# Fitting a nanobody to a DUF503 protein

A phenylalanine sits at the end of a helix in the target, a DUF503 domain-containing protein from an Omnitrophica bacterium. Around it lie a tyrosine, a basic stretch of another helix and a polar loop, and the binder that faces them is a nanobody. All structures and binding effects here are predictions, and none of the binders has been made or tested.

Target sequence, possibly one domain of the protein: MFIGYLKVDIYIPYCHSLKEKRQIIARIKERLRNKFNVSVAEKPSDKWQRSELSFVCVNYTKSCLDEIMLKIEEYIRFHNDLHILDTQKEIL

Starting nanobody: QVQLQESGGGLVQPGGSLRLSCAASGTASVSNDMGWYRQAPGKERELVASIFSDGDTEYAESVEGRFTISRDNVKNTLYLQMNSLKPEDTAMYYCRDVFEDSWGQGTQVTVSS

Predicted structure:
Amino acid sequence: MFIGYLKVDIYIPYCHSLKEKRQIIARIKERLRNKFNVSVAEKPSDKWQRSELSFVCVNYTKSCLDEIMLKIEEYIRFHNDLHILDTQKEIL
Amino acid sequence: QVQLQESGGGLVQPGGSLRLSCAASGTASVSNDMGWYRQAPGKERELVASIFSDGDTEYAESVEGRFTISRDNVKNTLYLQMNSLKPEDTAMYYCRDVFEDSWGQGTQVTVSS
Repeated sequence: MFIGYLKVDIYIPYCHSLKEKRQIIARIKERLRNKFNVSVAEKPSDKWQRSELSFVCVNYTKSCLDEIMLKIEEYIRFHNDLHILDTQKEIL
Repeated sequence: QVQLQESGGGLVQPGGSLRLSCAASGTASVSNDMGWYRQAPGKERELVASIFSDGDTEYAESVEGRFTISRDNVKNTLYLQMNSLKPEDTAMYYCRDVFEDSWGQGTQVTVSS
């Protein structure tokens, strides 16, 4: 059994407040939980144009974890005016 | 195999309108998470409109209020209504199921006087 860890650093250029960021990120997290069997958390931050999301999932094969993490990354990109600045992947 | 075929592009004057269509076939379904992308010469491909499986829509700031994404699940066709077109909207337009690895040939939209 393997554990996949994915960290994604996001830039949202048209976000203008922490309240707006919270709404944007909450919607993204809800959609991700509906599409994937993952645990997701946002790092606390006062920077409203930036968000760091971390994901954890389990699978019995490494190739399935790689595919799931790639699909999570693509689904995050499927949100308008959102840019991924960095990703970090680990399989444990 | 997923197949998406874009159509409806053309040459239009600033302020004009176009309606793009994307016919889905094979395993593709427009009831999935679908989007319209565009790529202008020398620029990166960008997402301009999204329709999610739950029915929500989202738009890039640059097209908000001018473009409308919609779909017809019976015809398995995705649409992009483009109003108040600007020269900046000139690009090749592509539709995509968000989990697809392939892109169609796209349909060219040219906004010029």

Residues are numbered sequentially along each chain, without an antibody numbering scheme. The phenylalanine is target F78. The target's helices also supply R27, R31, K35, K71, E74, Y75 and R77, and its loops supply Y14, F36, H79, N80 and D81. Every change below is in the binder, and each variant is built on and compared with the best design so far.

## 1. S50→A and S53→V

With S50→A and S53→V in CDR2, predicted affinity falls. Alanine still rests against target F78 but cannot make the serine's hydrogen bond to target N80. Valine likewise gives up a hydrogen bond to target K35 and only grazes it. Removing the two hydroxyls probably accounts for the loss, though their shares cannot be separated.

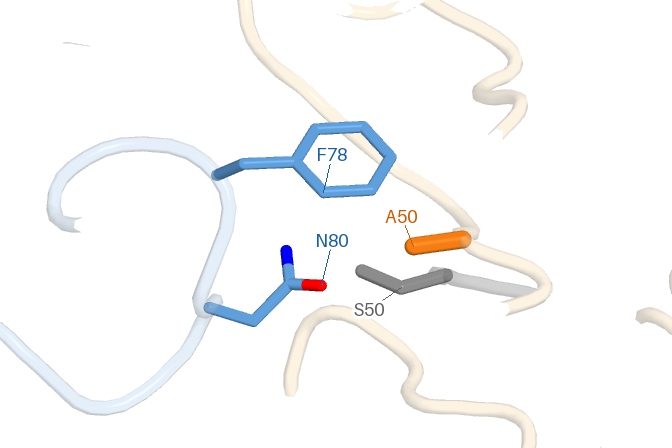
S50→A beside target F78 and N80, with the old side chain gray, the new one orange and target residues blue. Each close-up shows one of several predicted models, with close polar atoms joined by dashes; the discussion ignores those that don't recur across predictions.

## 2. D33→N, S53→R and V98→L

Combining D33→N in CDR1, S53→R in CDR2 and V98→L in CDR3 sharply reduces predicted binding. The variant cannot be placed reliably, so only the old contacts offer clues. Asparagine lacks the charge for binder D33's salt bridge to target K35, and arginine brings a positive charge near that same lysine. Leucine may also crowd target F78.

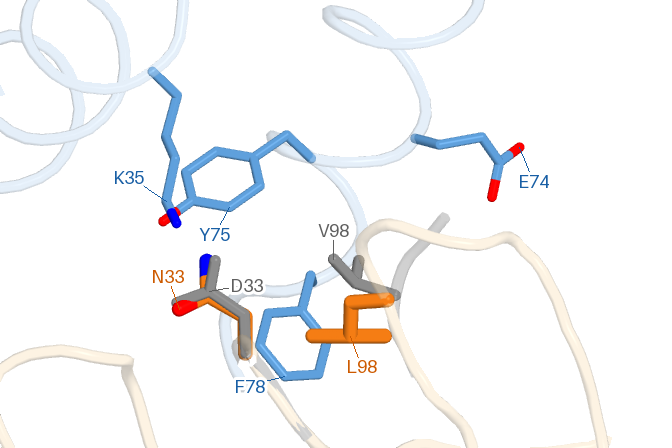
D33→N and V98→L laid onto the earlier design's pose, with target K35, E74, Y75 and F78.

## 3. D33→M, D54→E and Y59→D

The variant with D33→M and the CDR2 changes D54→E and Y59→D is predicted to bind far worse. Its position on the target is uncertain. Binder residues 54 and 59 make only glancing contacts beforehand, so suspicion falls on methionine, which cannot pair with target K35. The new aspartate could also repel target D81.

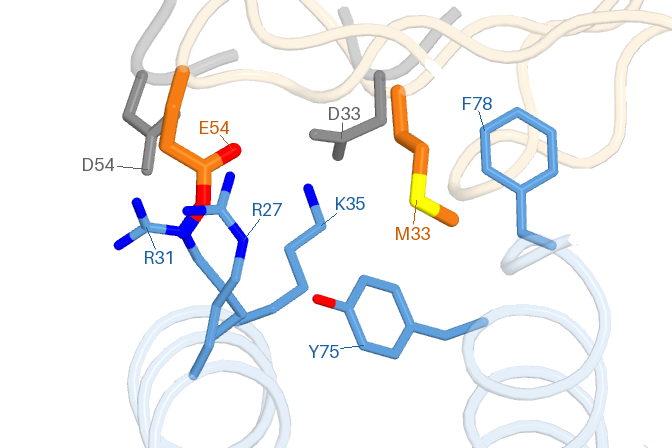
D33→M and D54→E with target R27, R31, K35, Y75 and F78.

## 4. D33→V and D56→E

When D33→V is paired with D56→E in CDR2, predicted affinity decreases steeply. No dependable complex emerges. Valine removes the charge facing target K35, while glutamate lengthens the acid that pairs with target R31, so both salt bridges may be disturbed. The starting design remains the best so far.

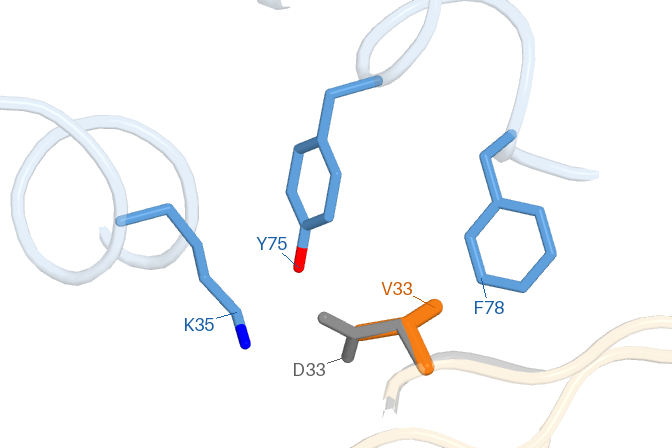
D33→V laid onto the earlier design's pose, near target K35, Y75 and F78.

## 5. M34→F, E58→Q and Y59→H

With M34→F in CDR1 and E58→Q and Y59→H in CDR2, predicted affinity rises. The old glutamate forms a salt bridge with target R31. Glutamine instead lies against target N80 and hydrogen-bonds to its backbone and to target D81, while binder D54 picks up a salt bridge to R31.

A neutral amide can donate hydrogen bonds to an acidic loop, which a charged glutamate cannot. That is a plausible source of the gain, but the other two changes, though barely in contact, may contribute. All three are carried forward.

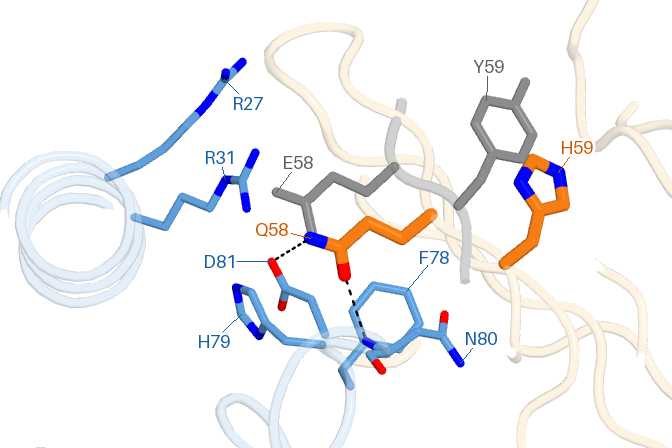
E58→Q and Y59→H with target R27, R31, F78, H79, N80 and D81.

## 6. F52→I and D54→E

F52→I and D54→E, both in CDR2, bring a large drop in predicted affinity. The binding arrangement is unresolved. Binder F52 normally lies against target R31, F78 and H79, and branched isoleucine may be a poor substitute for its broad ring. Glutamate could also shift binder D54's salt bridges to target R27 and R31.

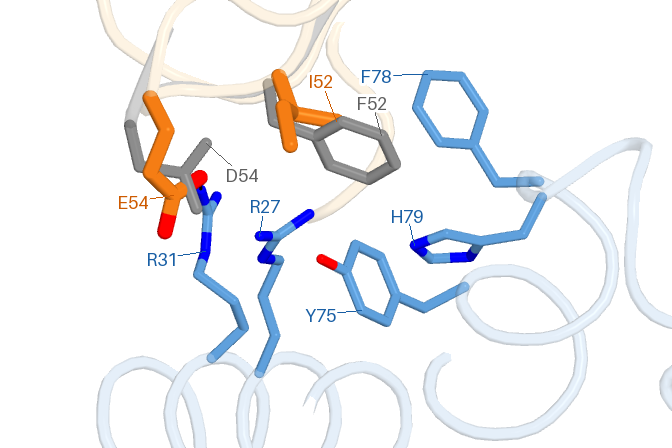
F52→I and D54→E among target R27, R31, Y75, F78 and H79.

## 7. F52→I, S53→T and Q58→L

Predicted binding is greatly reduced by F52→I, S53→T and Q58→L together. There is no trustworthy pose to inspect. The ring at binder position 52 is gone, and leucine cannot make glutamine's hydrogen bonds to target N80 and D81. Threonine replaces a serine that only brushes target K35, making it a less obvious cause.

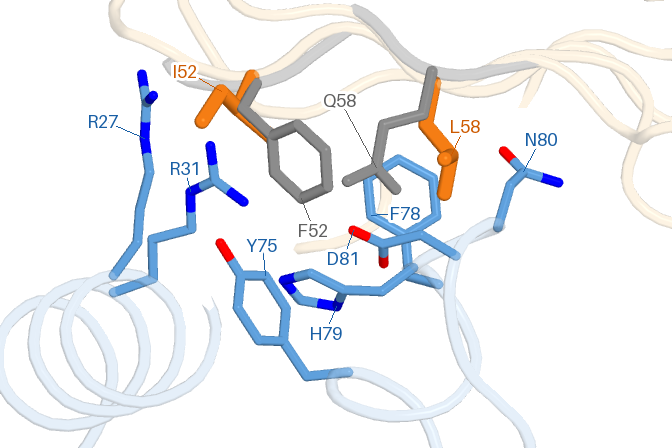
F52→I and Q58→L laid onto the earlier design's pose, with target R27, R31, Y75, F78, H79, N80 and D81.

## 8. F52→V and D56→E

Carrying F52→V and D56→E, the nanobody is predicted to bind much worse. It finds no convincing placement. Valine is probably too small to span target R31, F78 and H79, although the longer acid facing R31 may share the blame.

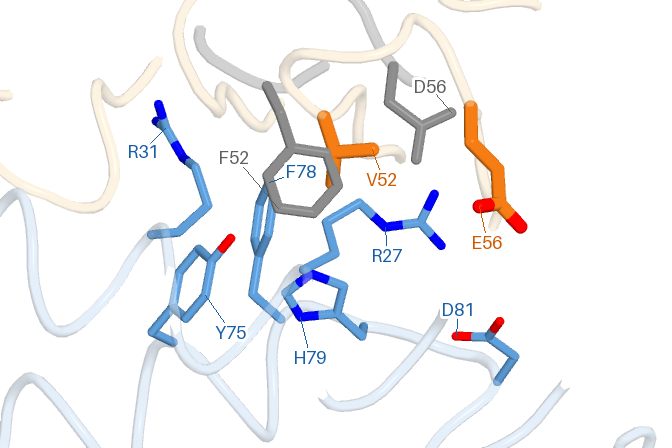
F52→V and D56→E with target R27, R31, Y75, F78, H79 and D81.

## 9. S53→G and F99→M

With S53→G and the CDR3 change F99→M, predicted affinity decreases. Glycine makes no lasting contact. The old phenylalanine leans on target K35 and F36, whereas methionine reaches target R31, L32, K35 and Y75. Meanwhile binder D33 swaps its salt bridge from K35 to R31 and loses its packing against target Y75 and F78. The wider reach of methionine apparently does not offset this rearrangement.

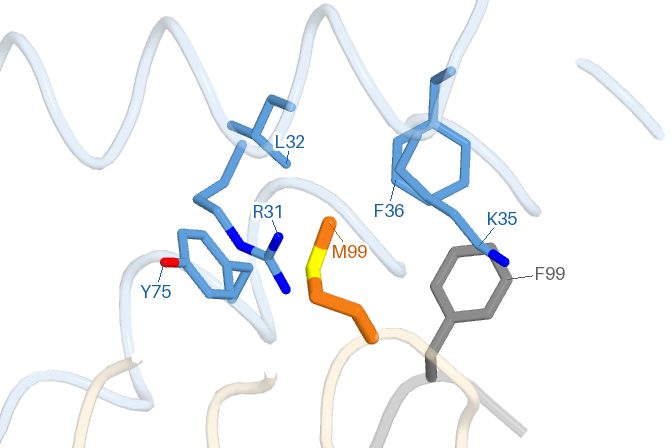
F99→M with target R31, L32, K35, F36 and Y75.

## 10. F52→Y and S53→L

After F52→Y and S53→L, predicted binding is essentially unchanged. Tyrosine keeps a ring against target F78 and H79, reaches target R27 and adds a hydrogen bond to the F78 backbone. Leucine settles against target R31. However, binder D33 trades target K35 for R31, binder D54 loses its R31 salt bridge and binder S50 loses its bond to target N80. Gains and losses seem to cancel, and neither change is kept.

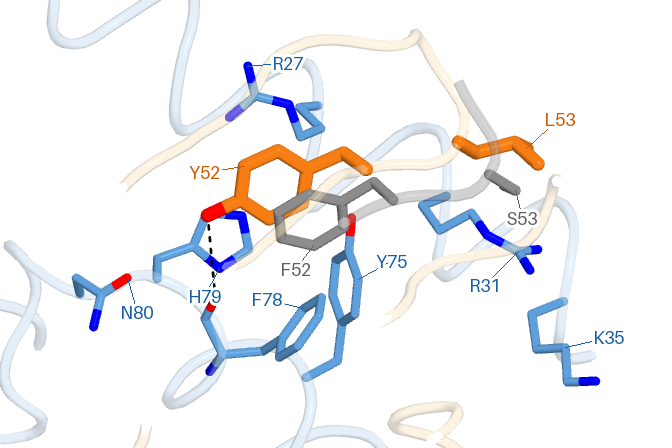
F52→Y and S53→L with target R27, R31, K35, Y75, F78, H79 and N80.

## 11. D56→E and Q58→N

Making D56→E and Q58→N lowers predicted affinity. Glutamate forms salt bridges with both target R27 and R31, which looks harmless. Asparagine keeps the contacts with target N80 but loses the hydrogen bond to target D81. Being one carbon shorter than glutamine, it may be unable to reach both partners.

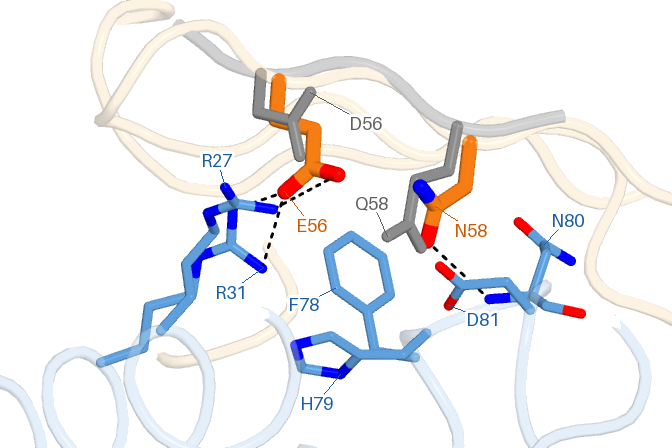
Q58→N and D56→E with target R27, R31, F78, H79, N80 and D81.

## 12. A28→V and I51→N

With A28→V in CDR1 and I51→N in CDR2, predicted binding is improved. Binder position 28 has no steady contact before or after, and position 51 only skims target F78. A backbone hydrogen bond appears between binder S31 and target K35, perhaps through a shift in CDR1, but the changed residues' own contacts do not explain the gain. Both changes join the best design so far.

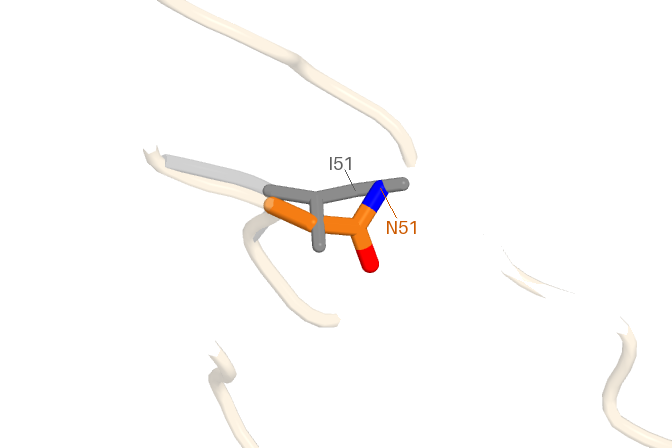
I51→N, with no target residue close enough to be drawn.

## 13. D33→E and F52→L

Predicted affinity falls sharply with D33→E and F52→L. Glutamate retains the contacts with target Y75 and F78, but its salt bridge goes to target R31 instead of K35. Leucine touches target F78 and H79 and loses R31. Binder L47 and S50 also lose their contacts with target N80. Keeping charge and hydrophobicity seems insufficient when the shapes differ.

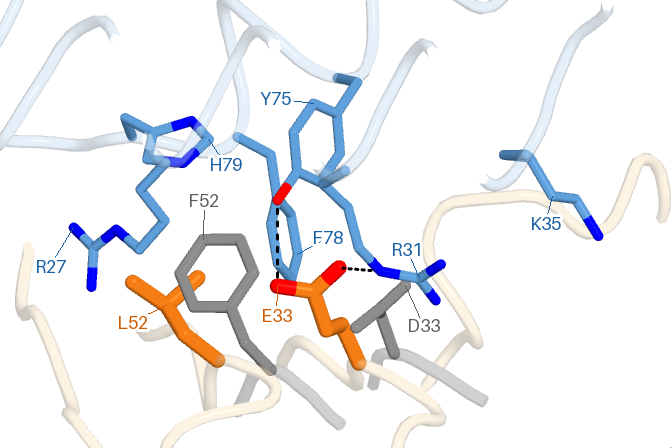
D33→E and F52→L with target R27, R31, K35, Y75, F78 and H79.

## 14. F34→T and F99→L

The variant with F34→T and F99→L is predicted to bind better. Binder position 34 stays at the fringe of target F78. Leucine keeps the packing against target K35 and the backbone hydrogen bond to target K71, and exchanges target F36 for Y75. Binder S53 now hydrogen-bonds to K35 as binder S31 lets go, and binder V98 moves from Y75 to target E74. Compact leucine may fit between the helices more comfortably, though threonine could help indirectly. Both changes are kept.

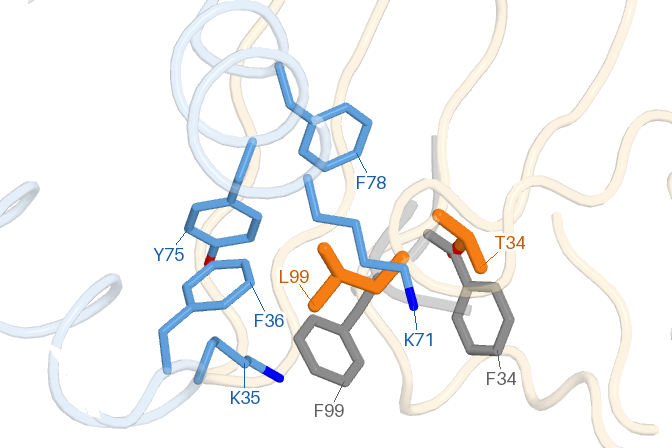
F99→L and F34→T with target K35, F36, K71, Y75 and F78.

## 15. S50→F, D54→L and L99→Q

Introducing S50→F, D54→L and L99→Q greatly decreases predicted affinity. The complex is too uncertain to read. Phenylalanine cannot make serine's hydrogen bonds to target N80 and the F78 backbone, leucine cannot form a salt bridge with target R31, and glutamine puts a polar group where leucine meets target K35 and Y75. Any of these could matter.

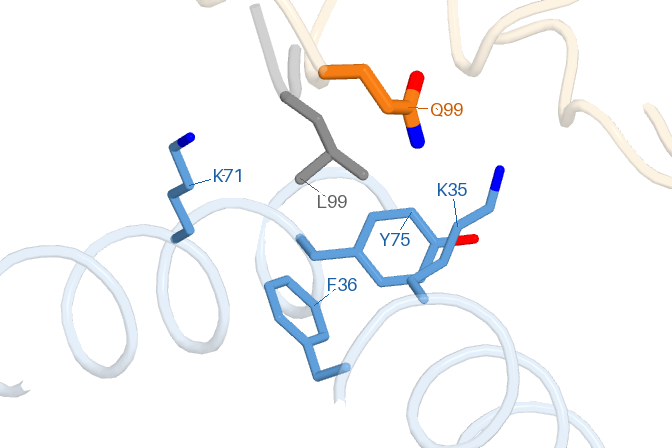
L99→Q laid onto the earlier design's pose, near target K35, F36, K71 and Y75.

## 16. F52→L and V98→T

With F52→L and V98→T, the nanobody is predicted to bind far worse. No reliable pose is found. Threonine adds a hydroxyl where valine rests on target E74 and F78, which may be costly. Still, every variant with an aliphatic residue at binder position 52 has fared badly, which points toward the missing ring.

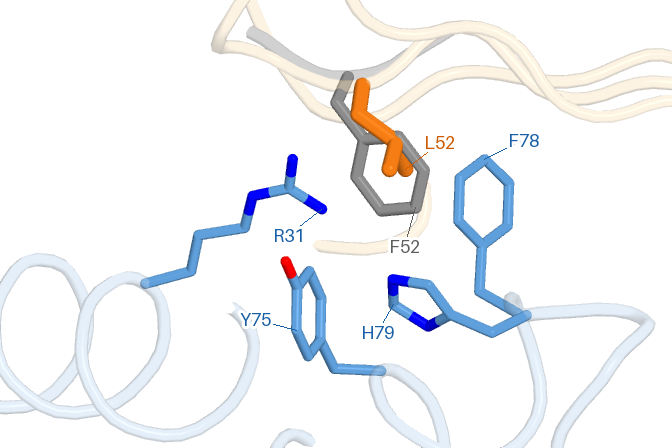
F52→L with target R31, Y75, F78 and H79.

## 17. S50→F and Q58→N

S50→F with Q58→N leaves predicted binding strongly reduced. Phenylalanine touches target F78 but makes neither of serine's hydrogen bonds. Asparagine bonds to the F78 backbone instead of that of target N80, and misses target D81. Binder D33 also loses contact with F78, and binder L47 with N80, suggesting that the bulky ring pushes its neighbors out of place.

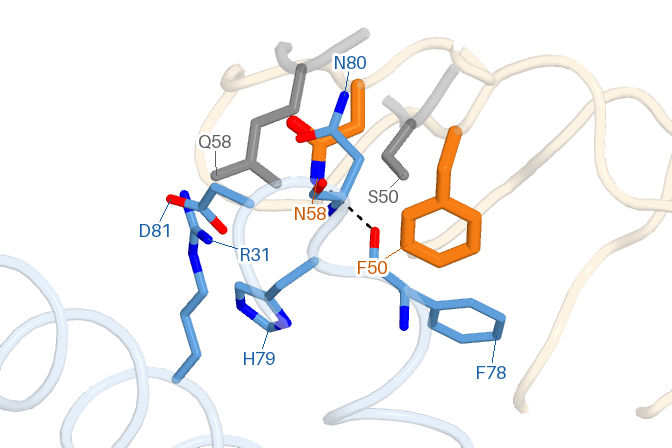
Q58→N and S50→F with target R31, F78, H79, N80 and D81.

## 18. D56→E and Q58→Y

For D56→E with Q58→Y, predicted affinity falls a long way. Tyrosine covers target N80 and D81 without hydrogen-bonding to either. Glutamate touches target R27 but forms neither of the aspartate's salt bridges, and binder D33 and S53 both release target K35. Since the same glutamate keeps its salt bridges in variant 11, tyrosine may be driving the disruption.

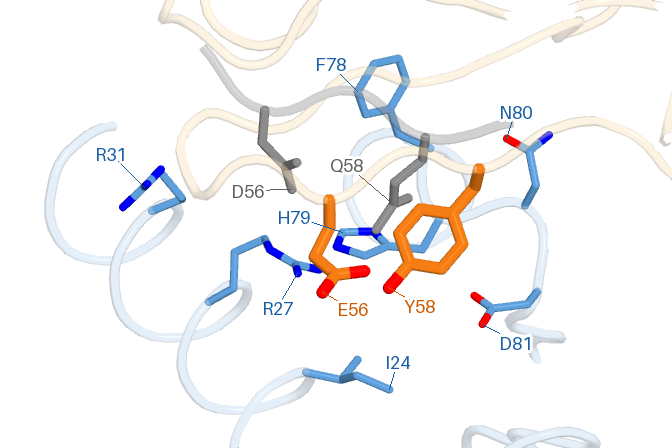
Q58→Y and D56→E with target I24, R27, R31, F78, H79, N80 and D81.

## 19. Q58→L and H59→N

With Q58→L and H59→N, predicted affinity decreases greatly. Leucine lies against target H79, N80 and D81, but glutamine's hydrogen bonds are gone. Binder position 59 only grazes N80 either way. The likeliest cost is covering a polar loop with a side chain that offers it no bonding partner.

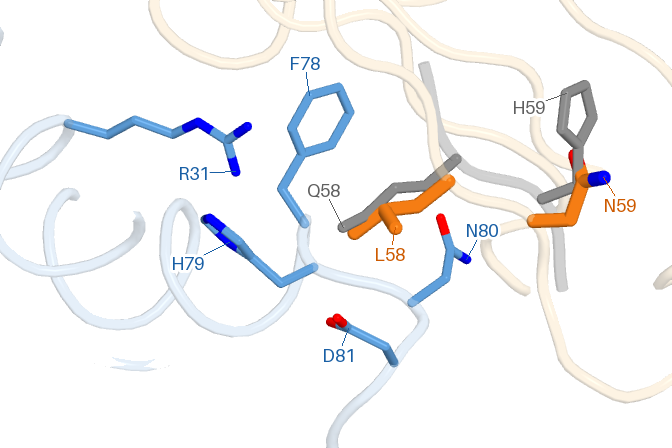
Q58→L and H59→N with target R31, F78, H79, N80 and D81.

## What this target wants from a binder

The best design overall is variant 14, which carries A28→V, M34→T, I51→N, E58→Q, Y59→H and F99→L relative to the start. It is predicted to bind far better than the starting nanobody, and its interface is modelled with confidence.

Final nanobody: QVQLQESGGGLVQPGGSLRLSCAASGTVSVSNDTGWYRQAPGKERELVASNFSDGDTQHAESVEGRFTISRDNVKNTLYLQMNSLKPEDTAMYYCRDVLEDSWGQGTQVTVSS

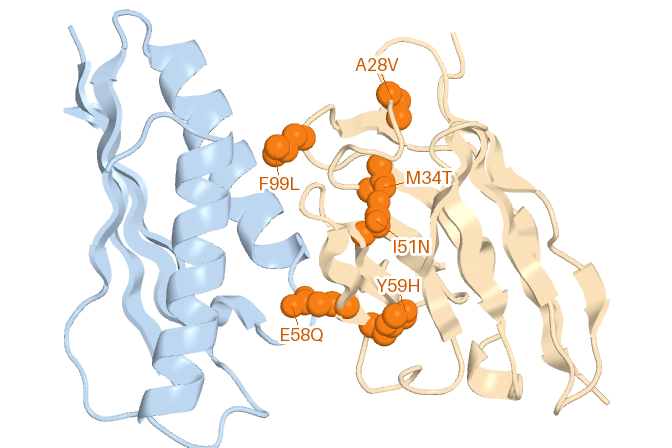
The whole final complex, with the target pale blue, the binder pale orange and side chains that differ from the start as orange spheres.

Because the changes come in groups, the preferences at single positions are inferences. The predictions favor enclosing target F78 with binder D33, L47, S50, F52 and V98. Position 52 appears to need an aromatic ring, with tyrosine tolerated, and position 50 a small hydroxyl that can bond to the F78 backbone and target N80.

On the basic helix, they favor short acids: binder D33 for target K35, and binder D54 and D56 for target R31, with D56 also reaching R27. At the polar loop they favor glutamine at binder position 58, neutral and long enough to bond to both target N80 and D81. In CDR3, the favored design has leucine at 99 against target K35 and Y75, while binder R96, never varied, pairs with target E74.

The predictions argue against aliphatic residues at binder position 52, bulk at 50, a neutral or longer side chain at 33, and a shorter or hydrophobic one at 58. Above all, they disfavor giving up a well-placed hydrogen bond or salt bridge merely to touch more of the target.